Side-chain swaps in a nanobody against a bacterial NTF2 family protein

The starting design was a nanobody modelled against a bacterial protein of the nuclear transport factor 2 (NTF2) family, lying with its CDR2 and CDR3 loops and one face of its framework on the target. None of the binders described here was made or assayed, and their structures and binding are predictions.

Target sequence: MTRAEQVGLAWEKAYMRGDYSSIEELLHPDYICFDHRMGMEVDFEAEKSLVKTVSQFLTLSTLKILYENDDVMVGLVFSKYKEVPPRFMASMITGHFKDGKLFRNEIVREVLDYDPAETRDWNWEDYE

Starting nanobody: EVQLVESGGGLVQAGGSLRLSCVASGIDLSSSLMAWYRQPPGNERDWVATIFRDKTAYADSVKGRFTVSRDNAKNTLYLQMNSLEPEDTATYYCWDQWENIWGQGTLVTVSS

Structure prediction before any mutation:
Amino acid sequence: MTRAEQVGLAWEKAYMRGDYSSIEELLHPDYICFDHRMGMEVDFEAEKSLVKTVSQFLTLSTLKILYENDDVMVGLVFSKYKEVPPRFMASMITGHFKDGKLFRNEIVREVLDYDPAETRDWNWEDYE
Amino acid sequence: EVQLVESGGGLVQAGGSLRLSCVASGIDLSSSLMAWYRQPPGNERDWVATIFRDKTAYADSVKGRFTVSRDNAKNTLYLQMNSLEPEDTATYYCWDQWENIWGQGTLVTVSS
């Protein structure tokens, strides 16, 4: 399991199981997230609080690692909000490593007008 | 057109209370993830509180003192602020995730 794959699994545990221990072990002490949709920095405590607010109302796909090296990772993940009708987002995430730890995430998020599973080889039931 | 308009800011003494309102038009607040942020003078905008459906979350600095809520009939988001401290002085903004829009802000000044 690569470092980027470990980061993706750790966030999955946080969102789907309320278990933050794995992601906490992977974060640099100076970790910060920049959310490009909001245009602002978000620290880990704020990020964790948001996850707790939404976790029971969304399903998260697996983070697909598109690129990684010792310094950076790039991944794509989808979320489904459990409404009628359901609503969907795509998130493109870049992660930057320092001293082997994740010290900066940058997230570009987009609301989707379509179900991303319809054009892919997985379905939401695989993650629910 | 989608708009968010904050109101209810003002000058209040430390220990006092204020209730902020965020009236939405062009969207239905009941189905949205909504949040309050604040920008202290000379500082960056900080997260305060989030509401989605029946769940809420708060920054540690306001937990136990602030309550976020909404009135779906009035399409209005509220922030009840109690036990105000000078450090709560800021311009307060509401934000909607789905449209990614902000209100114009309402200034809260807490005097010592």
């Amino acid at each position: 399991m690569t470092r980027a794959e470990q980061v993706g699994l750790a966030w999955e545990k946080a969102y789907m199981r309320g278990d933050y221990s794995s992601i906490e072990e992977l974060l640099h002490p100076d970790y910060i997230c920049f959310d490009h949709r909001m245009g602002m920095e978000v620290d880990f405590e704020a990020e964790k609080s948001l996850v707790k607010t939404v976790s029971q109302f969304l399903t998260l796909s697996t983070l697909k690692i598109l690129y990684e090296n010792d310094d950076v990772m790039v991944g794509l993940v989808f979320s489904k909000y459990k409404e009628v009708p359901p609503r969907f987002m795509a998130s493109m995430i870049t992660g930057h490593f320092k001293d082997g730890k994740l010290f900066r995430n940058e997230i570009v998020r987009e609301v989707l007008d379509y179900d991303p599973a319809e054009t892919r080889d997985w379905n939401w039931e695989d993650y629910e | 057109e989608v708009q968010l308009v904050e109101s209810g800011g003002g000058l209040v003494q430390a220990g006092g209370s204020l209730r902020l309102s965020c009236v939405a038009s062009g969207i239905d607040l009941s189905s949205s993830l909504m949040a309050w942020y604040r920008q202290p003078p000379g500082n960056e905008r900080d997260w305060v509180a989030t509401i989605f459906r029946d769940k809420t979350a708060y920054a540690d600095s306001v937990k136990g003192r602030f309550t976020v809520s909404r009135d779906n009939a009035k399409n209005t988001l509220y922030l009840q602020m109690n036990s105000l401290e000078p450090e709560d002085t800021a311009t307060y903004y509401c934000w909607d995730q789905w449209e990614n829009i902000w209100g114009q802000g309402t200034l809260v000044t807490v005097s010592s």

Residues are numbered sequentially along each chain, without an antibody numbering scheme. In CDR2, F52 and R53 met a patch formed by target V54, F57, Y81 and K82. In CDR3, Q97, W98 and N100 gathered around target R37, with W98 also reaching target Y81, R87, M89 and V111. The framework's Y37 and W102 covered target M38 and M40, while its W47 leaned on a target helix at A46 and S49. Each variant was compared with the reference, meaning the best design so far, beginning with this one.

The first variant combined L33T, F52W, R53K and D54A. In the reference, F52 lay against target V54, F57 and Y81, and R53 rested on target F57 while hydrogen bonding to the backbone of K82. The nanobody's L33 and D54 made only glancing contact. Predicted binding was far weaker. The variant could not be placed reliably on the target. Tryptophan may have been too bulky at position 52, but the other swaps could equally have been responsible.

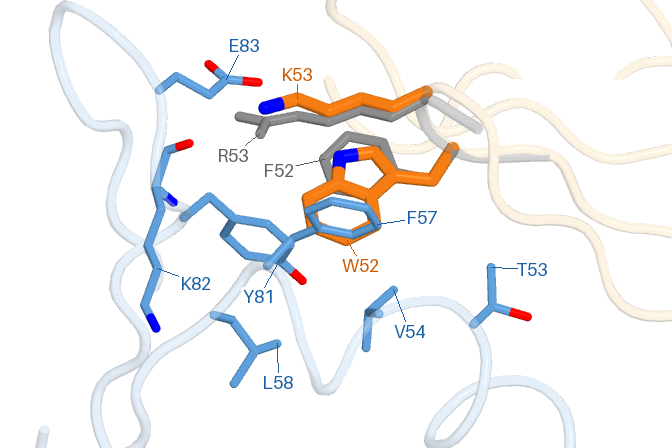
F52W and R53K overlaid on the reference pose near target V54, F57 and Y81, with old side chains in gray, new ones in orange and target residues in blue. In every panel, a dashed line is a polar contact in that particular model; only those that persist from model to model count as bonds in the text.

Next came S31G, L33I, F52L and W98Y. S31 and L33 sat at the fringe of the interface, whereas F52 and W98 both pressed their rings against target Y81 and its surroundings. This variant was predicted to bind much worse, and its position was uncertain. Shrinking two aromatic side chains together plausibly removed too much nonpolar contact.

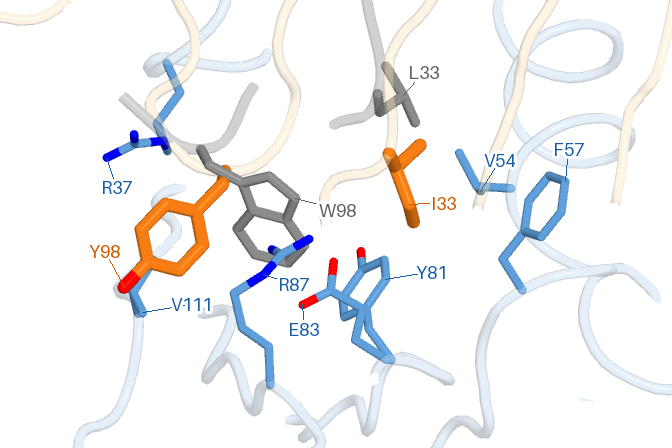
W98Y and L33I, with target R37, V54, Y81 and R87.

F52Y was then tried alone, adding a hydroxyl to the ring that lay on target V54, F57 and Y81. The result was a better predicted binder and became the reference. Tyrosine kept those contacts and also reached target E83, forming a hydrogen bond. It probably suited a site with a hydrophobic floor and an acidic rim, since its ring could serve one and its hydroxyl the other.

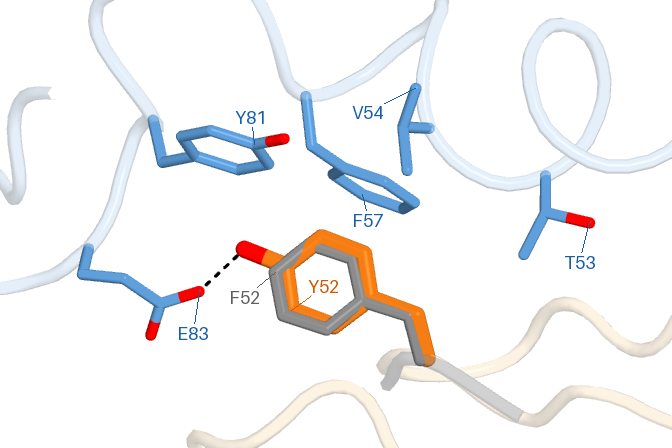
F52Y among target V54, F57, Y81 and E83.

K55Q replaced a lysine that lay along target T53 and F57 and hydrogen bonded to Q56. Predicted binding was about the same, so the reference stood. Glutamine preserved the packing without the hydrogen bond, suggesting that neither that bond nor the positive charge contributed much.

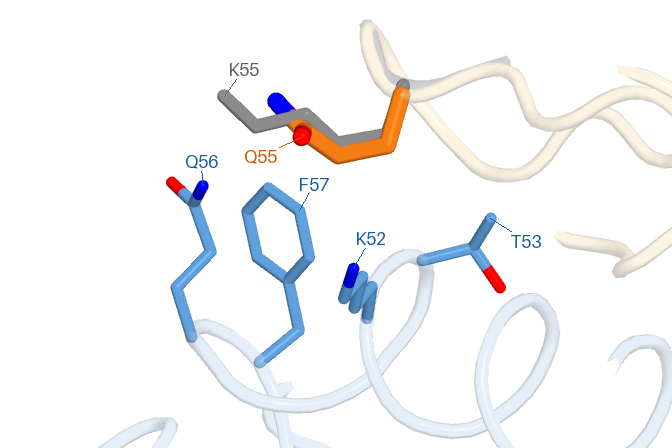
K55Q beside target T53, Q56 and F57.

Another variant carried S31Y, Y52L, R53F and T56I. Y52 had its hydrogen bond to target E83, and R53 now formed a salt bridge with the same glutamate, while S31 and T56 only grazed the target. It was a far poorer predicted binder, with no dependable pose. Leucine and phenylalanine cannot supply those polar interactions, which may explain part of the loss.

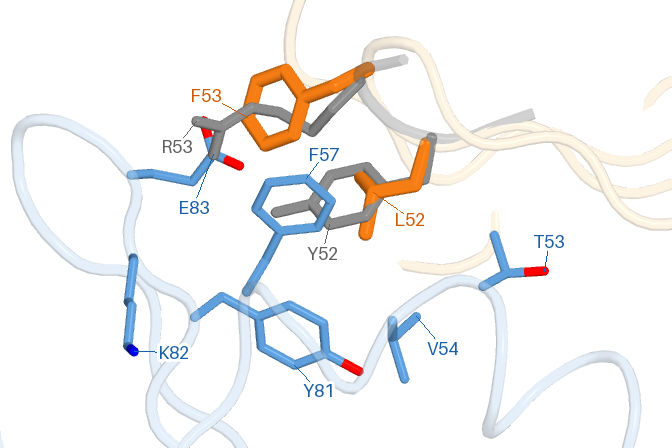
Y52L and R53F overlaid on the reference pose near target F57, K82 and E83.

Y52F, R53D, Q97D and N100Q altered both loops at once. Y52 and R53 had engaged target E83, and Q97 and N100 had hydrogen bonded with target R37. The combination was predicted to be very harmful. No clear binding arrangement emerged, though repulsion between the new D53 and target E83 is one reasonable suspect.

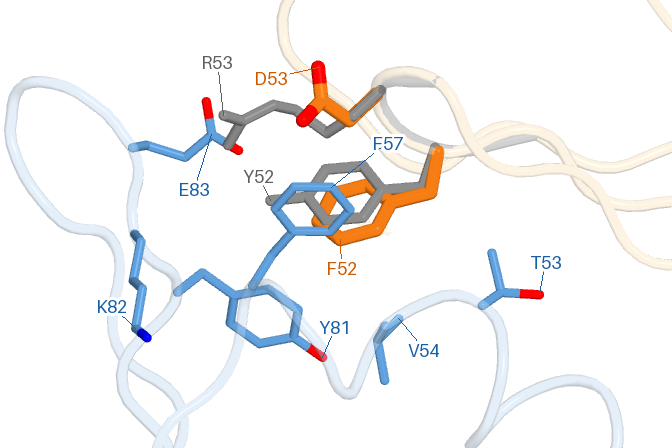
Y52F and R53D superimposed on the reference pose, with target F57, Y81 and E83.

W95N exchanged a CDR3 tryptophan resting on target M38 for a small polar residue. The swap was predicted to be harmless, though no improvement, and was not kept. Asparagine made no lasting contact with the target. The tryptophan was apparently dispensable, perhaps because framework rings also covered that methionine.

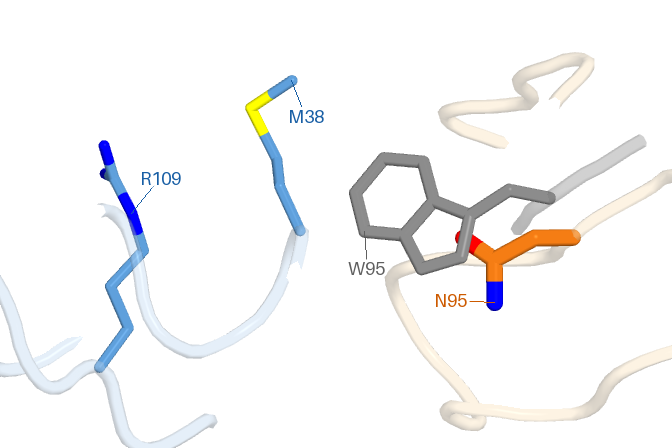
W95N near target M38 and R109.

S31H, Y52Q, R53Y and W95I followed. S31 had brushed target E83, Y52 and R53 had both touched target F57 and E83, and W95 had covered target M38. Predicted binding was much weaker, and the nanobody found no convincing placement. Since position 95 had just tolerated losing its ring, the CDR2 swaps were likelier causes, although they were not isolated.

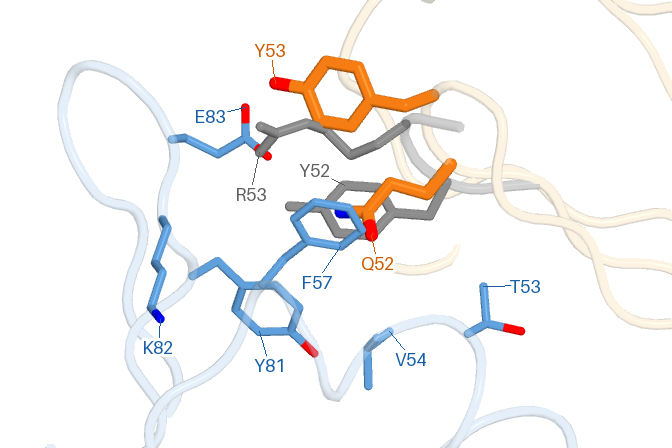
Y52Q and R53Y overlaid on the reference pose beside target V54, F57 and E83.

The next variant joined L33N, R53K, W95N and Q97F. L33 had skimmed target V54, R53 had paired with target E83, W95 had lain on target M38, and Q97 had held target R37 through a backbone hydrogen bond. This variant was predicted to bind better, and all four swaps entered the reference. F97 kept the backbone bond and laid its ring against target R37, M89 and R109, while K53 reproduced the arginine's contacts. N33 stayed marginal and N95 made no steady contact. Elsewhere, K55 gained packing against target Q56, and W98 drew away from target M89 and V111. An aromatic ring sits well against methionine and the long side chains of arginines, making F97 a plausible contributor, but the gain belonged to the set.

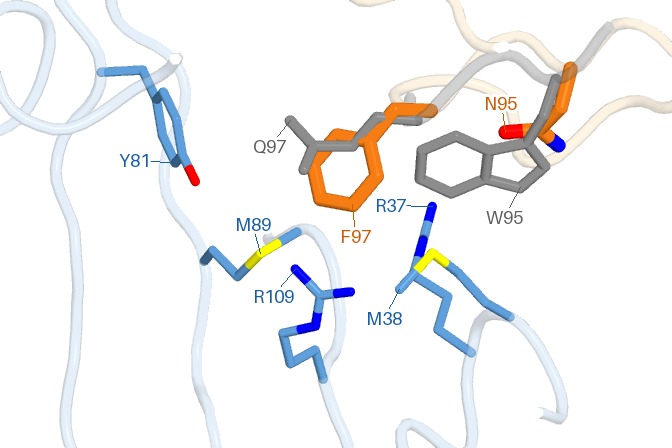
Q97F and W95N, with target R37, M38, M89 and R109.

Y52P removed the ring that contacted target V54, F57 and Y81, along with the hydroxyl bonded to E83. This single swap gave a far poorer predicted binder with no trustworthy pose. Proline probably could not span the patch, and its constrained backbone may also have distorted CDR2.

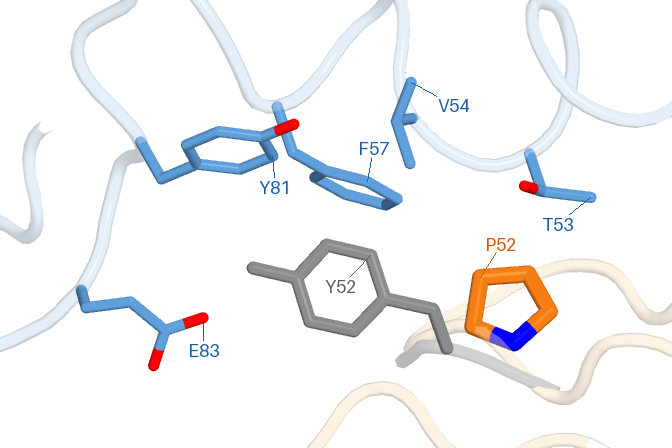
Y52P superimposed on the reference pose among target V54, F57, Y81 and E83.

N33Y, Y52F, K53Q and N95W were introduced together. N33 and N95 had contributed little contact, whereas Y52 and K53 both bonded to target E83. The variant was predicted to bind far worse. Y33 now rested on target V54, W95 returned to target M38, and F52 and Q53 kept their packing, but the hydrogen bond and salt bridge to target E83 were gone. Added nonpolar contact seemingly could not replace them, although other contacts shifted too.

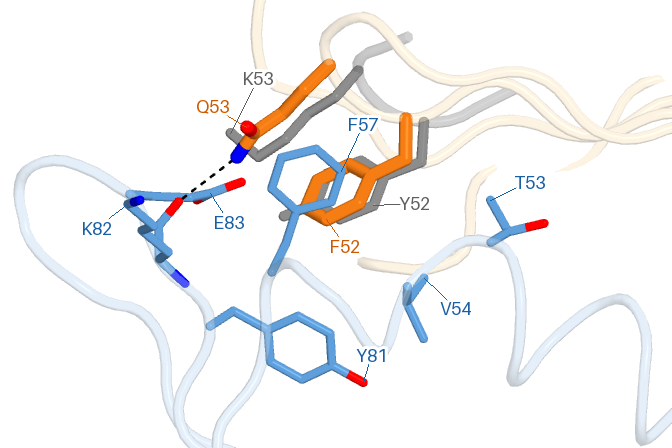
Y52F and K53Q near target F57, Y81, K82 and E83.

T56D and N100V changed a threonine that just reached target T53 and an asparagine lying against target R37. The pair was predicted to be strongly harmful. With no reliable pose, the contacts did not explain why, or which swap mattered.

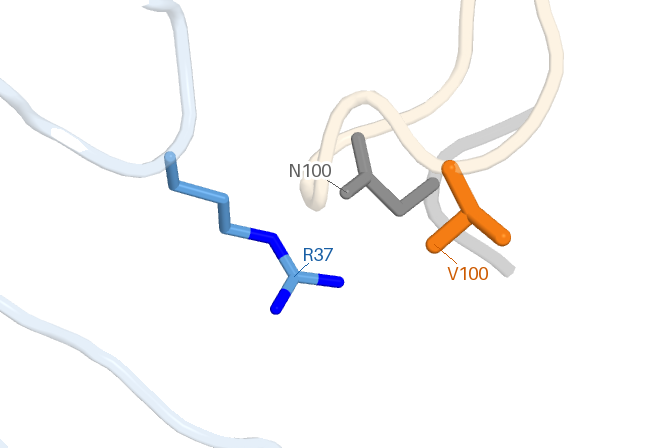
N100V overlaid on the reference pose next to target R37.

K55T was paired with F97I. K55 had stretched along target T53, Q56 and F57, and F97 had covered target R37, M89 and R109. Predicted binding became far weaker. T55 still touched target T53 and F57 and added a hydrogen bond to the T53 backbone, but I97 retained only its backbone bond to target R37. The nanobody's K53 also lost its bond to target K82, while E99 gained a salt bridge to target R87. The shorter, branched isoleucine probably could not cover the surface the ring had occupied, though K55T may have shared the blame.

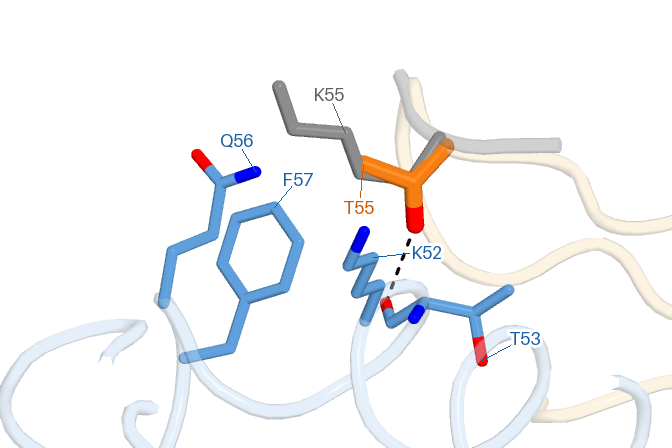
K55T beside target T53, Q56 and F57.

K55Q and T56I changed neighboring residues, the lysine along target T53, Q56 and F57 and the threonine at the edge of target T53. Together they were predicted to be helpful, and both were carried into the reference. Q55 lay on target T53 and F57, I56 still only grazed target T53, and framework W47 gained contact with target S49. K55Q alone had been neutral in an earlier reference, which hints at a role for I56 or the combination, but these small contact changes offered no clear explanation.

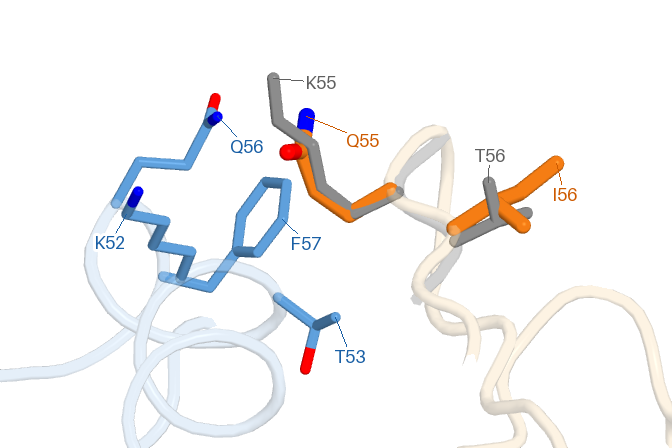
K55Q and T56I, with target K52, T53, Q56 and F57.

F97G deleted the side chain that rested on target M89 and R109, at a position whose backbone bonded to target R37. The variant was a much poorer predicted binder, and its placement was unresolved. Loss of the ring's packing was the likely cause, possibly compounded by glycine's flexibility.

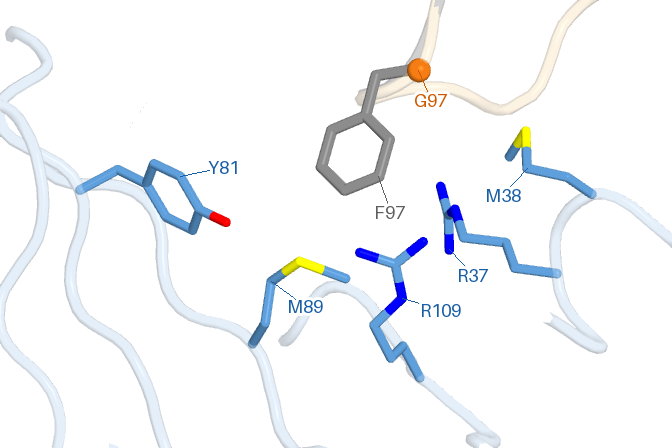
F97G overlaid on the reference pose near target R37, M89 and R109.

S31N altered a CDR1 serine that lightly touched target E83. Predicted binding was essentially unchanged, and the reference was retained. N31 made no persistent contact, although W98 regained target M89 and V111. Position 31 was probably too peripheral for this modest change to matter.

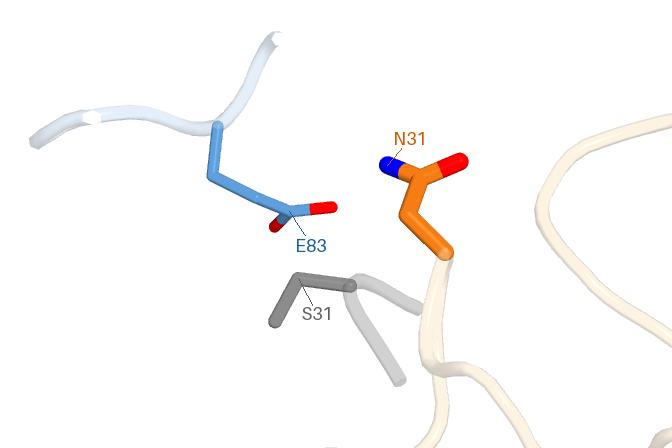
S31N near target E83.

F97S put a small polar side chain in place of the ring on target M89 and R109. It was predicted to bind far worse and yielded no dependable pose. Serine is less flexible than glycine, so the missing aromatic surface was the simplest explanation for both results, and it fitted the isoleucine variant too.

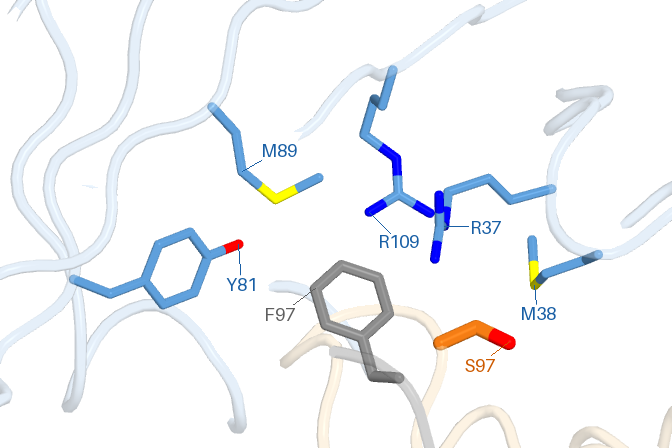
F97S, with target R37, M89 and R109.

The best design overall was the reference established by K55Q and T56I, which differed from the start by L33N, F52Y, R53K, K55Q, T56I, W95N and Q97F. It was a far better predicted binder than the starting nanobody, and its interface was modelled with confidence.

Final nanobody: EVQLVESGGGLVQAGGSLRLSCVASGIDLSSSNMAWYRQPPGNERDWVATIYKDQIAYADSVKGRFTVSRDNAKNTLYLQMNSLEPEDTATYYCNDFWENIWGQGTLVTVSS

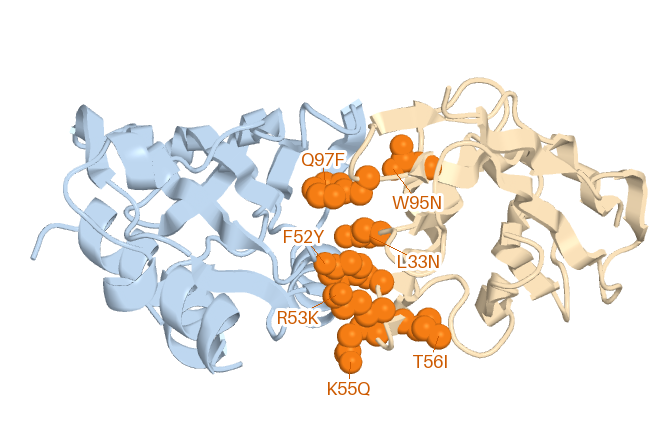
The whole final complex, with the target in pale blue, the nanobody in pale orange and side chains that differ from the start as orange spheres.

Against this target, the predictions favor aromatic anchors in both CDR2 and CDR3. At nanobody position 52 they favor tyrosine, which covers target V54 and F57 and hydrogen bonds to E83. Beside it, lysine or arginine at 53 can pair with the same glutamate, although that position was never changed alone. At 97 they favor phenylalanine against target M89 and R109. The best design also kept W98 and N100 around target R37, and framework Y37, W47 and W102 over target M38, M40 and the nearby helix.

There appears to be more freedom at nanobody positions 31 and 95, which accepted asparagine, and at 55 and 56, where glutamine with isoleucine was predicted to help. The predictions argue against proline at 52 and small side chains at 97. Less directly, they also disfavor combinations that strip target E83 of its polar partners, and the pairing of aspartate at nanobody position 56 with valine at 100.